Nanobody design against a Vibrio RcpC/CpaB domain protein

The target is an Flp pilus assembly protein with an RcpC/CpaB domain, from Vibrio. The site poses a mixed chemical problem: its strands carry greasy side chains, charged residues and backbone groups close together, so a binder has to cover the first without leaving the others buried and unpaired. All structures and binding outcomes here are computed, and none has been tested by experiment.

Target sequence: MKLNLKWLAVASLLAGPAHAAYEIQTTKGFEQTSHIYTGDTIREVGSINSFQTSGEIIVSVESAHASEVFDTVKQLDVQLVLSIDRSSDTKMVVINAGDKDLLDVQQTLQSLPGVTQVSLSAKQQDRAQ

Starting nanobody: QVQLQESGGGLVQAGGSLRLSCAASGSKNGDYYIGWYRQAPGKEREFVAGINNSGLLIYADSVKGRFTISRDNDTVYLQMNSLKPEDTAVYYCAAFKATDLTDGDNDQYWGQGTQVTVSS

Numbering runs sequentially along each chain rather than by an antibody scheme. Swapped residues belong to the binder, and the residues they touch belong to the target. Each design is built on the reference, the best so far.

At the start, the binder's framework Tyr37, Glu44 and Phe47 hydrogen-bond to target Asp85, Ser88 and Arg86 respectively, mostly through the target's backbone. Binder Tyr33 and Phe96 lie against target Leu82, while CDR2 covers target Glu56, Ile58 and Val94.

The first design carries p.Asn106Gly in CDR3, where the asparagine rests on Leu82 and hydrogen-bonds to the Ser83 backbone. Computationally, it binds far less favorably than the reference, and no reliable pose emerges. Glycine removes the amide and loosens the loop, either of which could explain the loss.

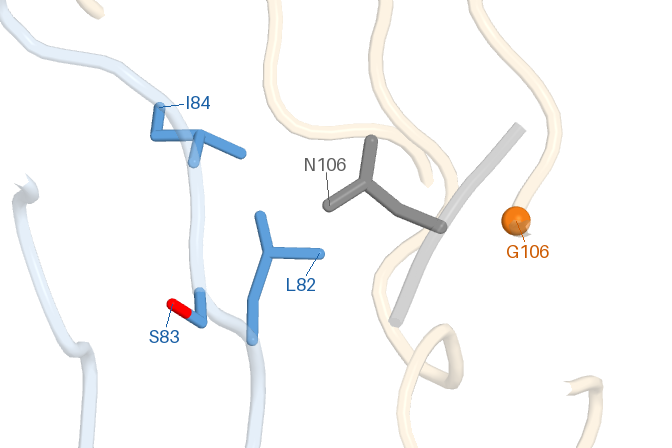
The p.Asn106Gly variant laid onto the earlier pose by target Leu82, Ser83 and Ile84, with the old side chain gray, the new residue orange and the target blue. Each close-up shows one of several predicted models, with close polar atoms joined by dashes; a bond that most other predictions lack is treated as absent in the text.

The swap p.Asn106Tyr puts a ring in place of the same amide at Leu82 and Ser83. If it goes ahead, the reference is expected to remain much the better binder. The model again finds no convincing placement. With both small and large replacements failing, asparagine's particular reach and hydrogen bonding probably matter.

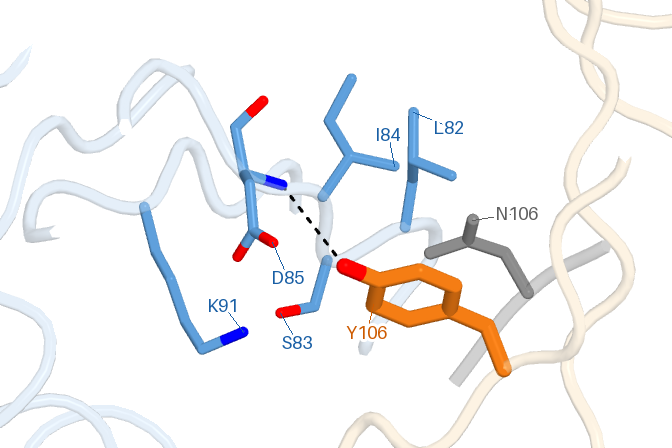
The p.Asn106Tyr swap near target Leu82, Ser83, Ile84 and Asp85.

In CDR2, p.Gly55Ser replaces a glycine that only grazes Ala122 and Gln124. The binder is predicted to perform like the reference, and the swap is not kept. Ser55 makes a backbone-to-backbone hydrogen bond with Gln124, which perhaps adds little at the exposed rim.

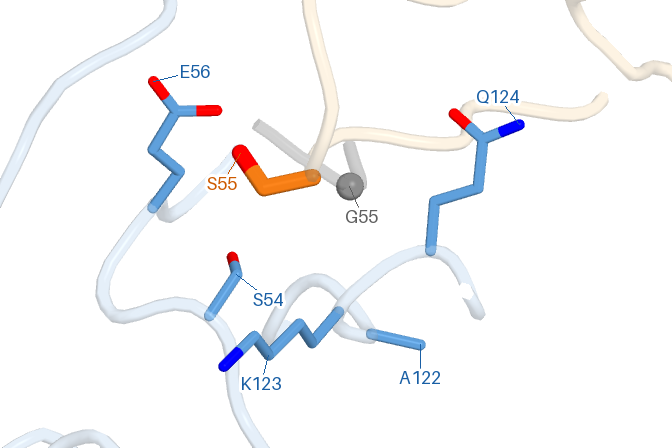
The p.Gly55Ser swap near target Glu56, Ala122 and Gln124.

One design pairs p.Ser54Val in CDR2 with p.Leu101Trp in CDR3. The serine hydrogen-bonds to Glu56, and the leucine brushes Gln79, Leu80 and Val81. Relative to the reference, the pair greatly weakens the predicted association and leaves no dependable pose. Valine cannot pair with the carboxylate and tryptophan may be too bulky, but their effects cannot be separated.

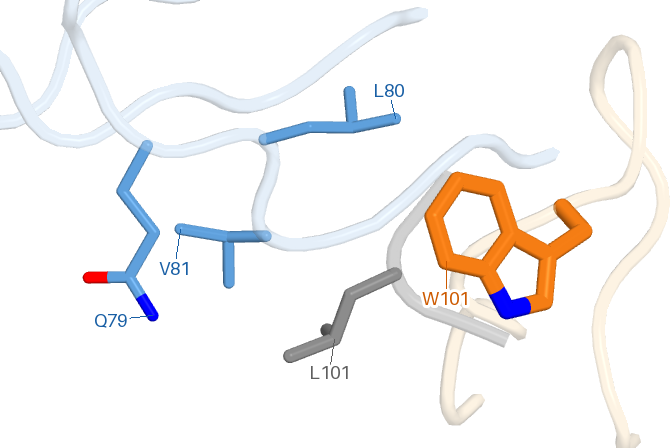
The p.Leu101Trp swap, with the variant laid onto the earlier pose by target Gln79, Leu80 and Val81.

The CDR2 swap p.Asn52Leu removes another hydrogen bond to Glu56. Predicted affinity improves, and this design becomes the reference. Leu52 lies against Val94. A similarly sized nonpolar side chain likely suits this greasy strand surface better than an amide, particularly with binder Ser54 still available to the glutamate.

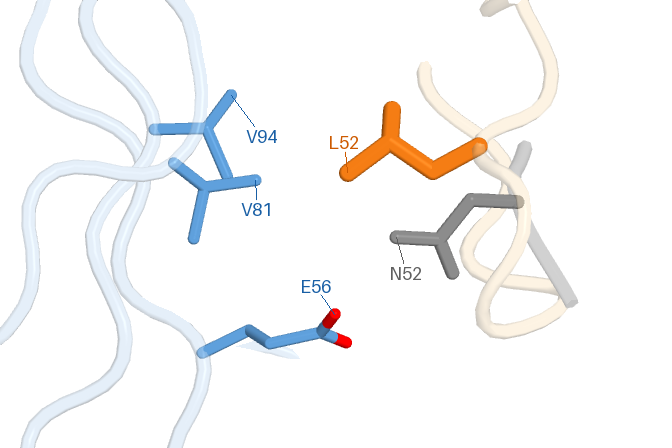
The p.Asn52Leu swap near target Glu56, Val81 and Val94.

In CDR1, p.Tyr33Thr shortens a side chain that rests on Leu82. Computationally, this binder compares very unfavorably with the reference. Thr33 only skims Val81, and the pose shifts, losing the framework hydrogen bonds to Asp85, Arg86 and Ser88. Binder Tyr59 finds a backbone hydrogen bond to Arg86, but binder Lys64 approaches the same positive residue. In this background, the ring seems to help hold the pose.

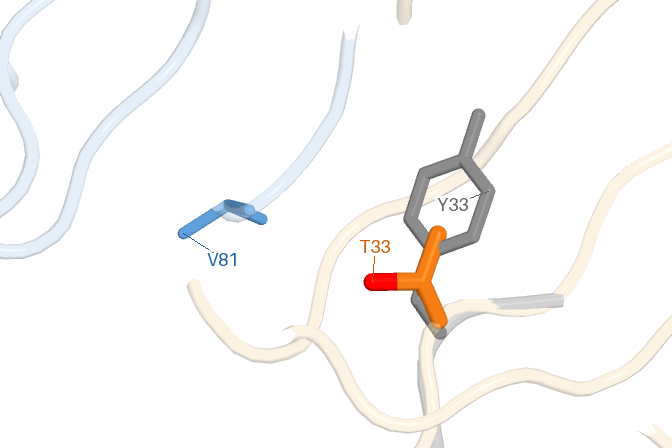
The p.Tyr33Thr swap near target Val81, with the old binder laid onto the new pose.

Another design combines p.Ile58Leu in CDR2 with p.Asn106Val. Binder Ile58 touches target Ile58 and Met92, while Asn106 bonds to the Ser83 backbone. If both go ahead, the reference should stay far ahead in predicted binding. Leu58 meets Met92 and Val94, Val106 has no lasting contact, and the binder slides off its framework bonds. Losing Asn106 is a plausible cause given the earlier swaps, though Leu58 is not tested alone.

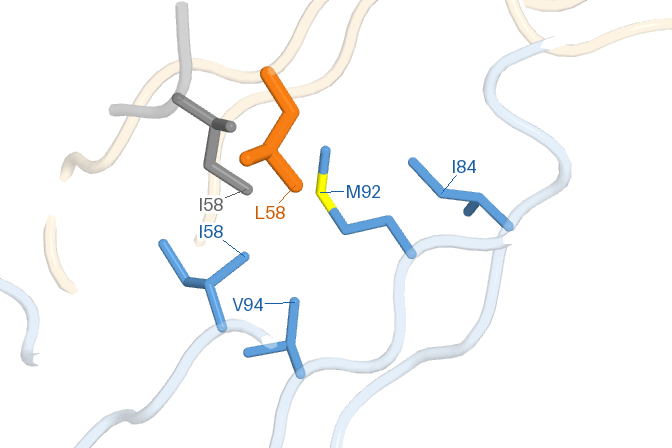
The p.Ile58Leu swap among target Ile58, Ile84, Met92 and Val94.

The CDR1 swap p.Asp31Leu changes a residue with no consistent target contact. The binder is predicted to underperform the reference badly, with no trustworthy pose. The contacts do not explain this, although the aspartate may help shape its loop.

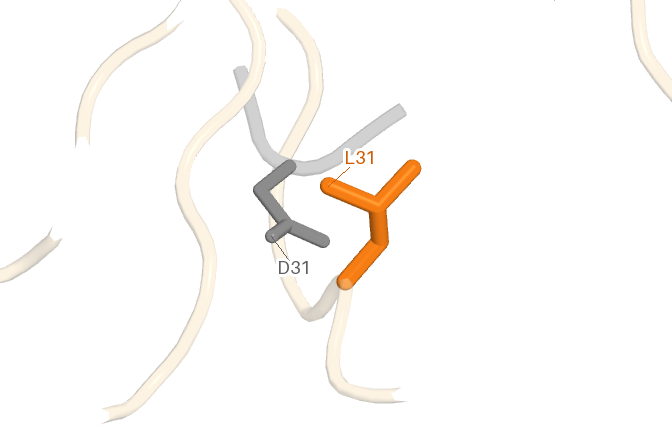
The p.Asp31Leu swap, with no target residue near enough to draw.

With p.Tyr33Pro, proline replaces the ring lying on Leu82. Relative to the reference, the modelled association is much weaker, and the binder cannot be placed with confidence. Besides giving up the ring, proline removes a backbone NH and may distort the fold here.

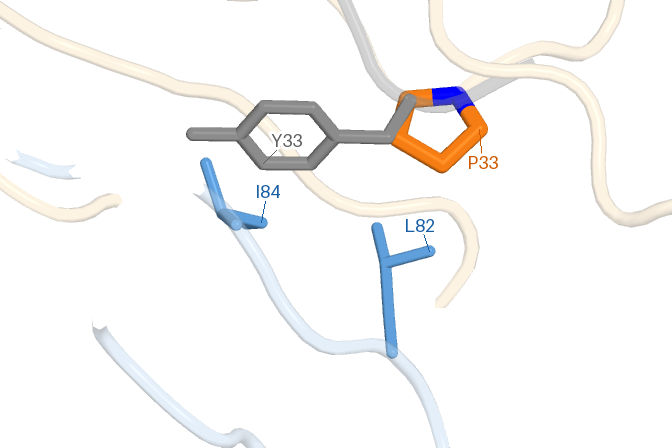
The p.Tyr33Pro variant laid onto the earlier pose by target Leu82 and Ile84.

The swaps p.Leu57Pro in CDR2 and p.Asp103Ser in CDR3 come together. The leucine lightly touches Gln124 and Arg127, and the aspartate grazes Phe70. Predicted affinity worsens sharply, and no clear pose remains. Such faint contacts hardly account for that. Either swap could disturb the backbone, with proline a natural suspect.

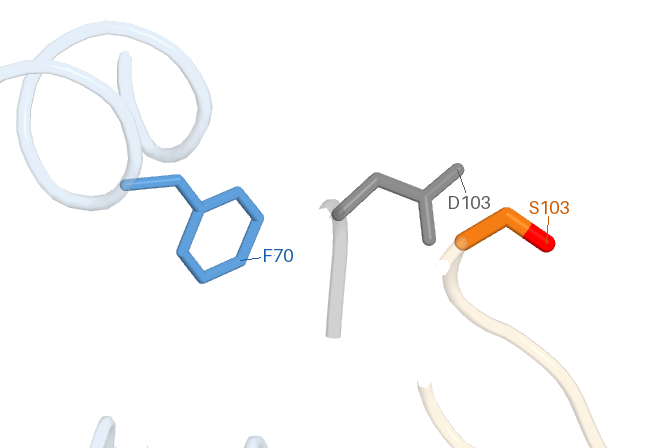
The p.Asp103Ser swap, with the variant laid onto the earlier pose by target Phe70.

In CDR3, p.Thr102Ala trims a threonine that leans on the helix residue Lys74. Computationally, the binder fares far worse than the reference. Ala102 just reaches Leu80, the pose moves and the framework bonds are lost. Contact with Lys74 may steady this end of the interface, and alanine offers it neither reach nor polarity.

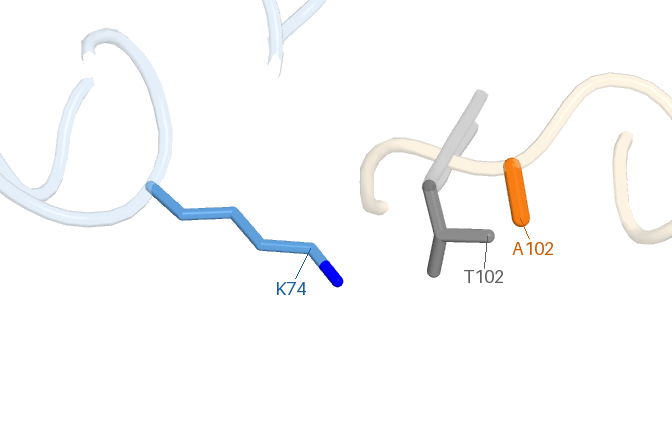
The p.Thr102Ala swap beside target Lys74.

The CDR2 swap p.Leu56Tyr enlarges a leucine seated against target Glu56 and Ile58. If it goes ahead, the reference is expected to be the stronger binder by a wide margin. Tyr56 keeps only the contact with target Ile58. The binder shifts, gaining contacts at Gln124 and Ile84 but losing its framework bonds, which suggests that the ring does not fit the original seat.

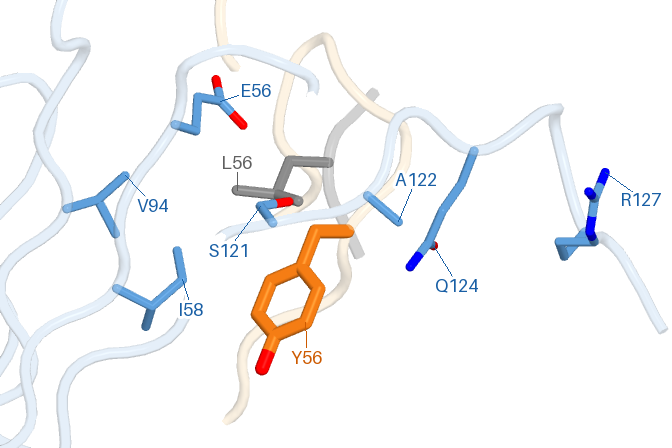
The p.Leu56Tyr swap near target Glu56, Ile58, Val94 and Ser121.

One design joins p.Leu101Pro and p.Thr102Asp. The leucine brushes Leu80 and Val81, and the threonine rests on Lys74. The binder is predicted to outperform the reference, and both swaps are carried forward. Pro101 grazes Leu80, while Asp102 lies loosely by Phe70, Lys74 and Leu80. Proline may stiffen CDR3 and aspartate may complement the lysine's charge, but the contacts are light and neither swap can take sole credit.

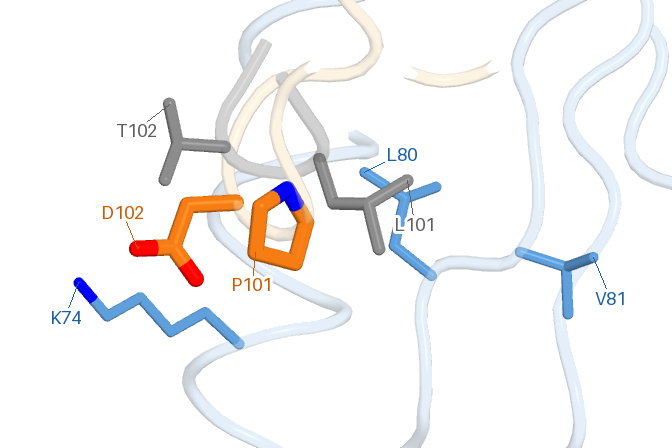
The p.Leu101Pro and p.Thr102Asp swaps near target Lys74, Leu80 and Val81.

The swap p.Tyr33Thr returns on this new reference, where the tyrosine lies against Ile84. Relative to the reference, it strengthens the predicted association and is kept. Thr33 now sits on Leu82, where its methyl group suits the nonpolar surface. Only positions 101 and 102 differ from the earlier attempt, so the altered CDR3 probably supports a pose that no longer needs the ring.

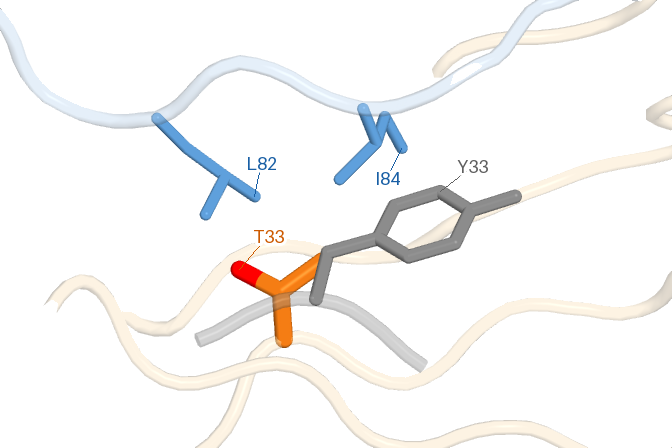
The p.Tyr33Thr swap beside target Leu82 and Ile84.

In CDR3, p.Phe96Ile accompanies p.Asp102Trp. The phenylalanine covers Leu82 and Ile84, and in the current reference the aspartate forms a salt bridge with Lys74. Predicted affinity falls steeply. Ile96 makes no stable contact, and Trp102 lies on Phe70 instead of Lys74. Gains elsewhere, including a salt bridge from binder Asp61 to Arg86, do not compensate. Lost hydrophobic cover, lost charge pairing or both may be responsible.

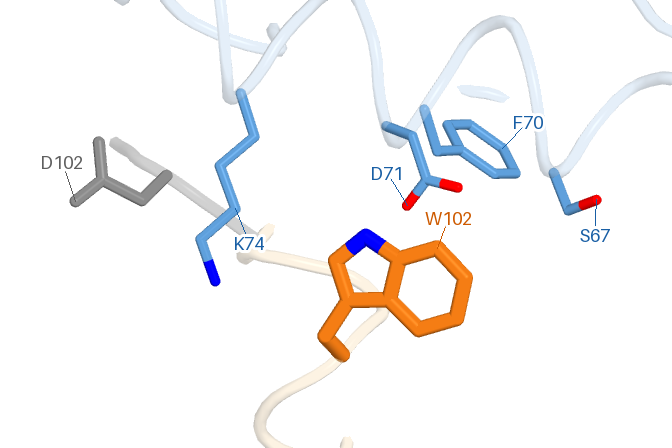
The p.Asp102Trp swap near target Phe70, Asp71 and Lys74, with the old binder laid onto the new pose.

The swap p.Gly104Ala adds a methyl group where CDR3 skims Phe70, Leu80 and Ser83. Computationally, the binder is far inferior to the reference. Ala104 holds no contact, and the shifted pose takes Thr33 off Leu82 and breaks the bonds to Asp85 and Ser88. The loop may need glycine's small size or its unusual backbone angles.

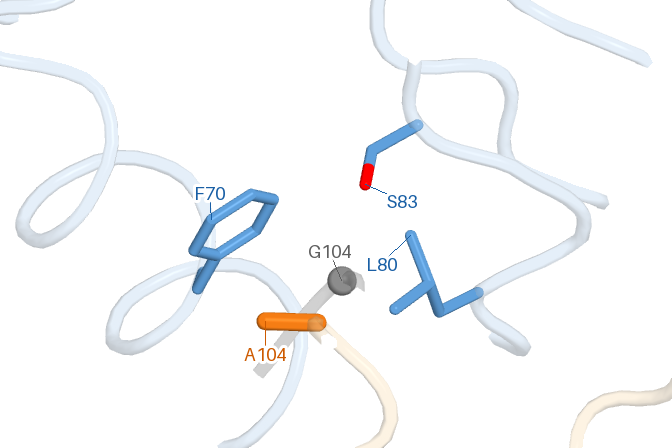
The p.Gly104Ala swap near target Phe70, Leu80 and Ser83.

In CDR2, p.Ser54Asp replaces the hydroxyl bonded to Glu56. If it goes ahead, the reference is expected to be roughly matched, so the serine stays. Asp54 sits near the like-charged Glu56, and binder Leu56 loses contact with target Ile58. The contacts do not explain this tolerance, but the serine's hydrogen bond appears dispensable.

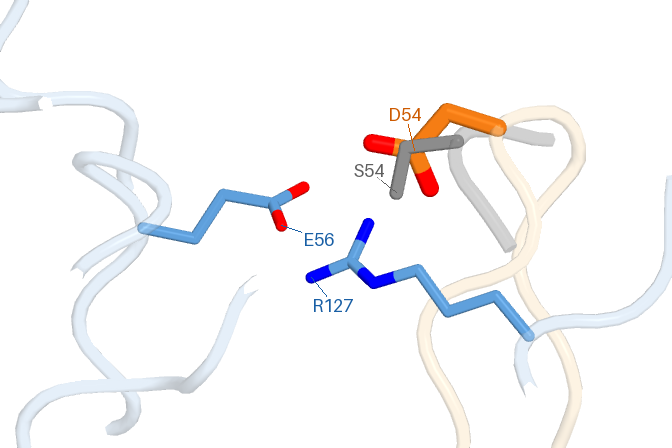
The p.Ser54Asp swap near target Glu56 and Arg127.

The swap p.Gly104Arg brings a long, charged side chain to the glycine beside Phe70, Leu80 and Ser83. The binder is predicted to fall far short of the reference, and its pose is unresolved. As with alanine, this suggests that the loop cannot accommodate a side chain here.

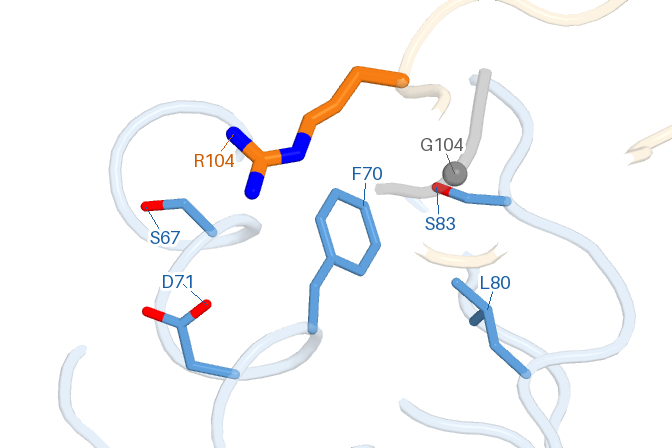
The p.Gly104Arg variant laid onto the earlier pose by target Phe70, Asp71, Leu80 and Ser83.

The best design carries p.Tyr33Thr, p.Asn52Leu, p.Leu101Pro and p.Thr102Asp. It is predicted to bind far better than the starting nanobody, with a confidently modelled interface.

Final sequence: QVQLQESGGGLVQAGGSLRLSCAASGSKNGDYTIGWYRQAPGKEREFVAGILNSGLLIYADSVKGRFTISRDNDTVYLQMNSLKPEDTAVYYCAAFKATDPDDGDNDQYWGQGTQVTVSS

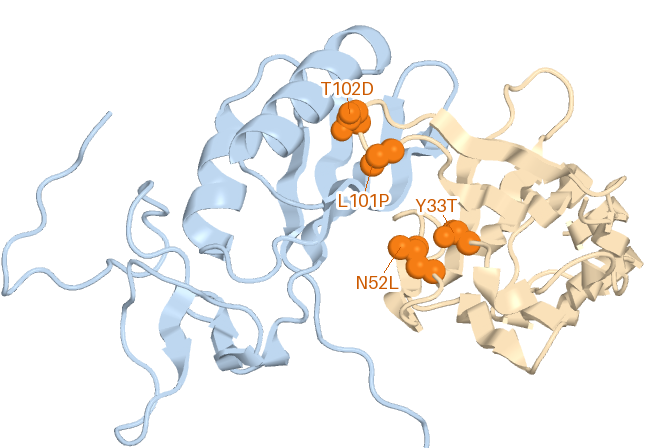
The final complex, with the target pale blue, the binder pale orange and the side chains that differ from the start as orange spheres.

The predictions favor a binder that pairs with the target's backbone while covering its nonpolar strands. Binder Tyr37, Glu44 and Phe47 hold the stretch from target Asp85 to Ser88, and their bonds tend to break when the pose slips. Binder Asn106 supplies an amide for the target's Ser83 backbone. Binder Leu52, Leu56 and Ile58 provide medium-sized aliphatic cover for target Val94 and Ile58, and binder Phe96 lays a ring over target Leu82 and Ile84. Opposite target Lys74, the favored arrangement is Asp102 with Pro101 beside it, and only with that pair does threonine beat tyrosine at binder position 33.

The predictions disfavor replacing binder Asn106 or Gly104, and likewise proline at 33, leucine at 31, tyrosine at 56 and alanine at 102. Binder positions 54 and 55 tolerate the small polar swaps tried, without a clear gain. New contacts are expected to count for little if they pull the framework away from the target.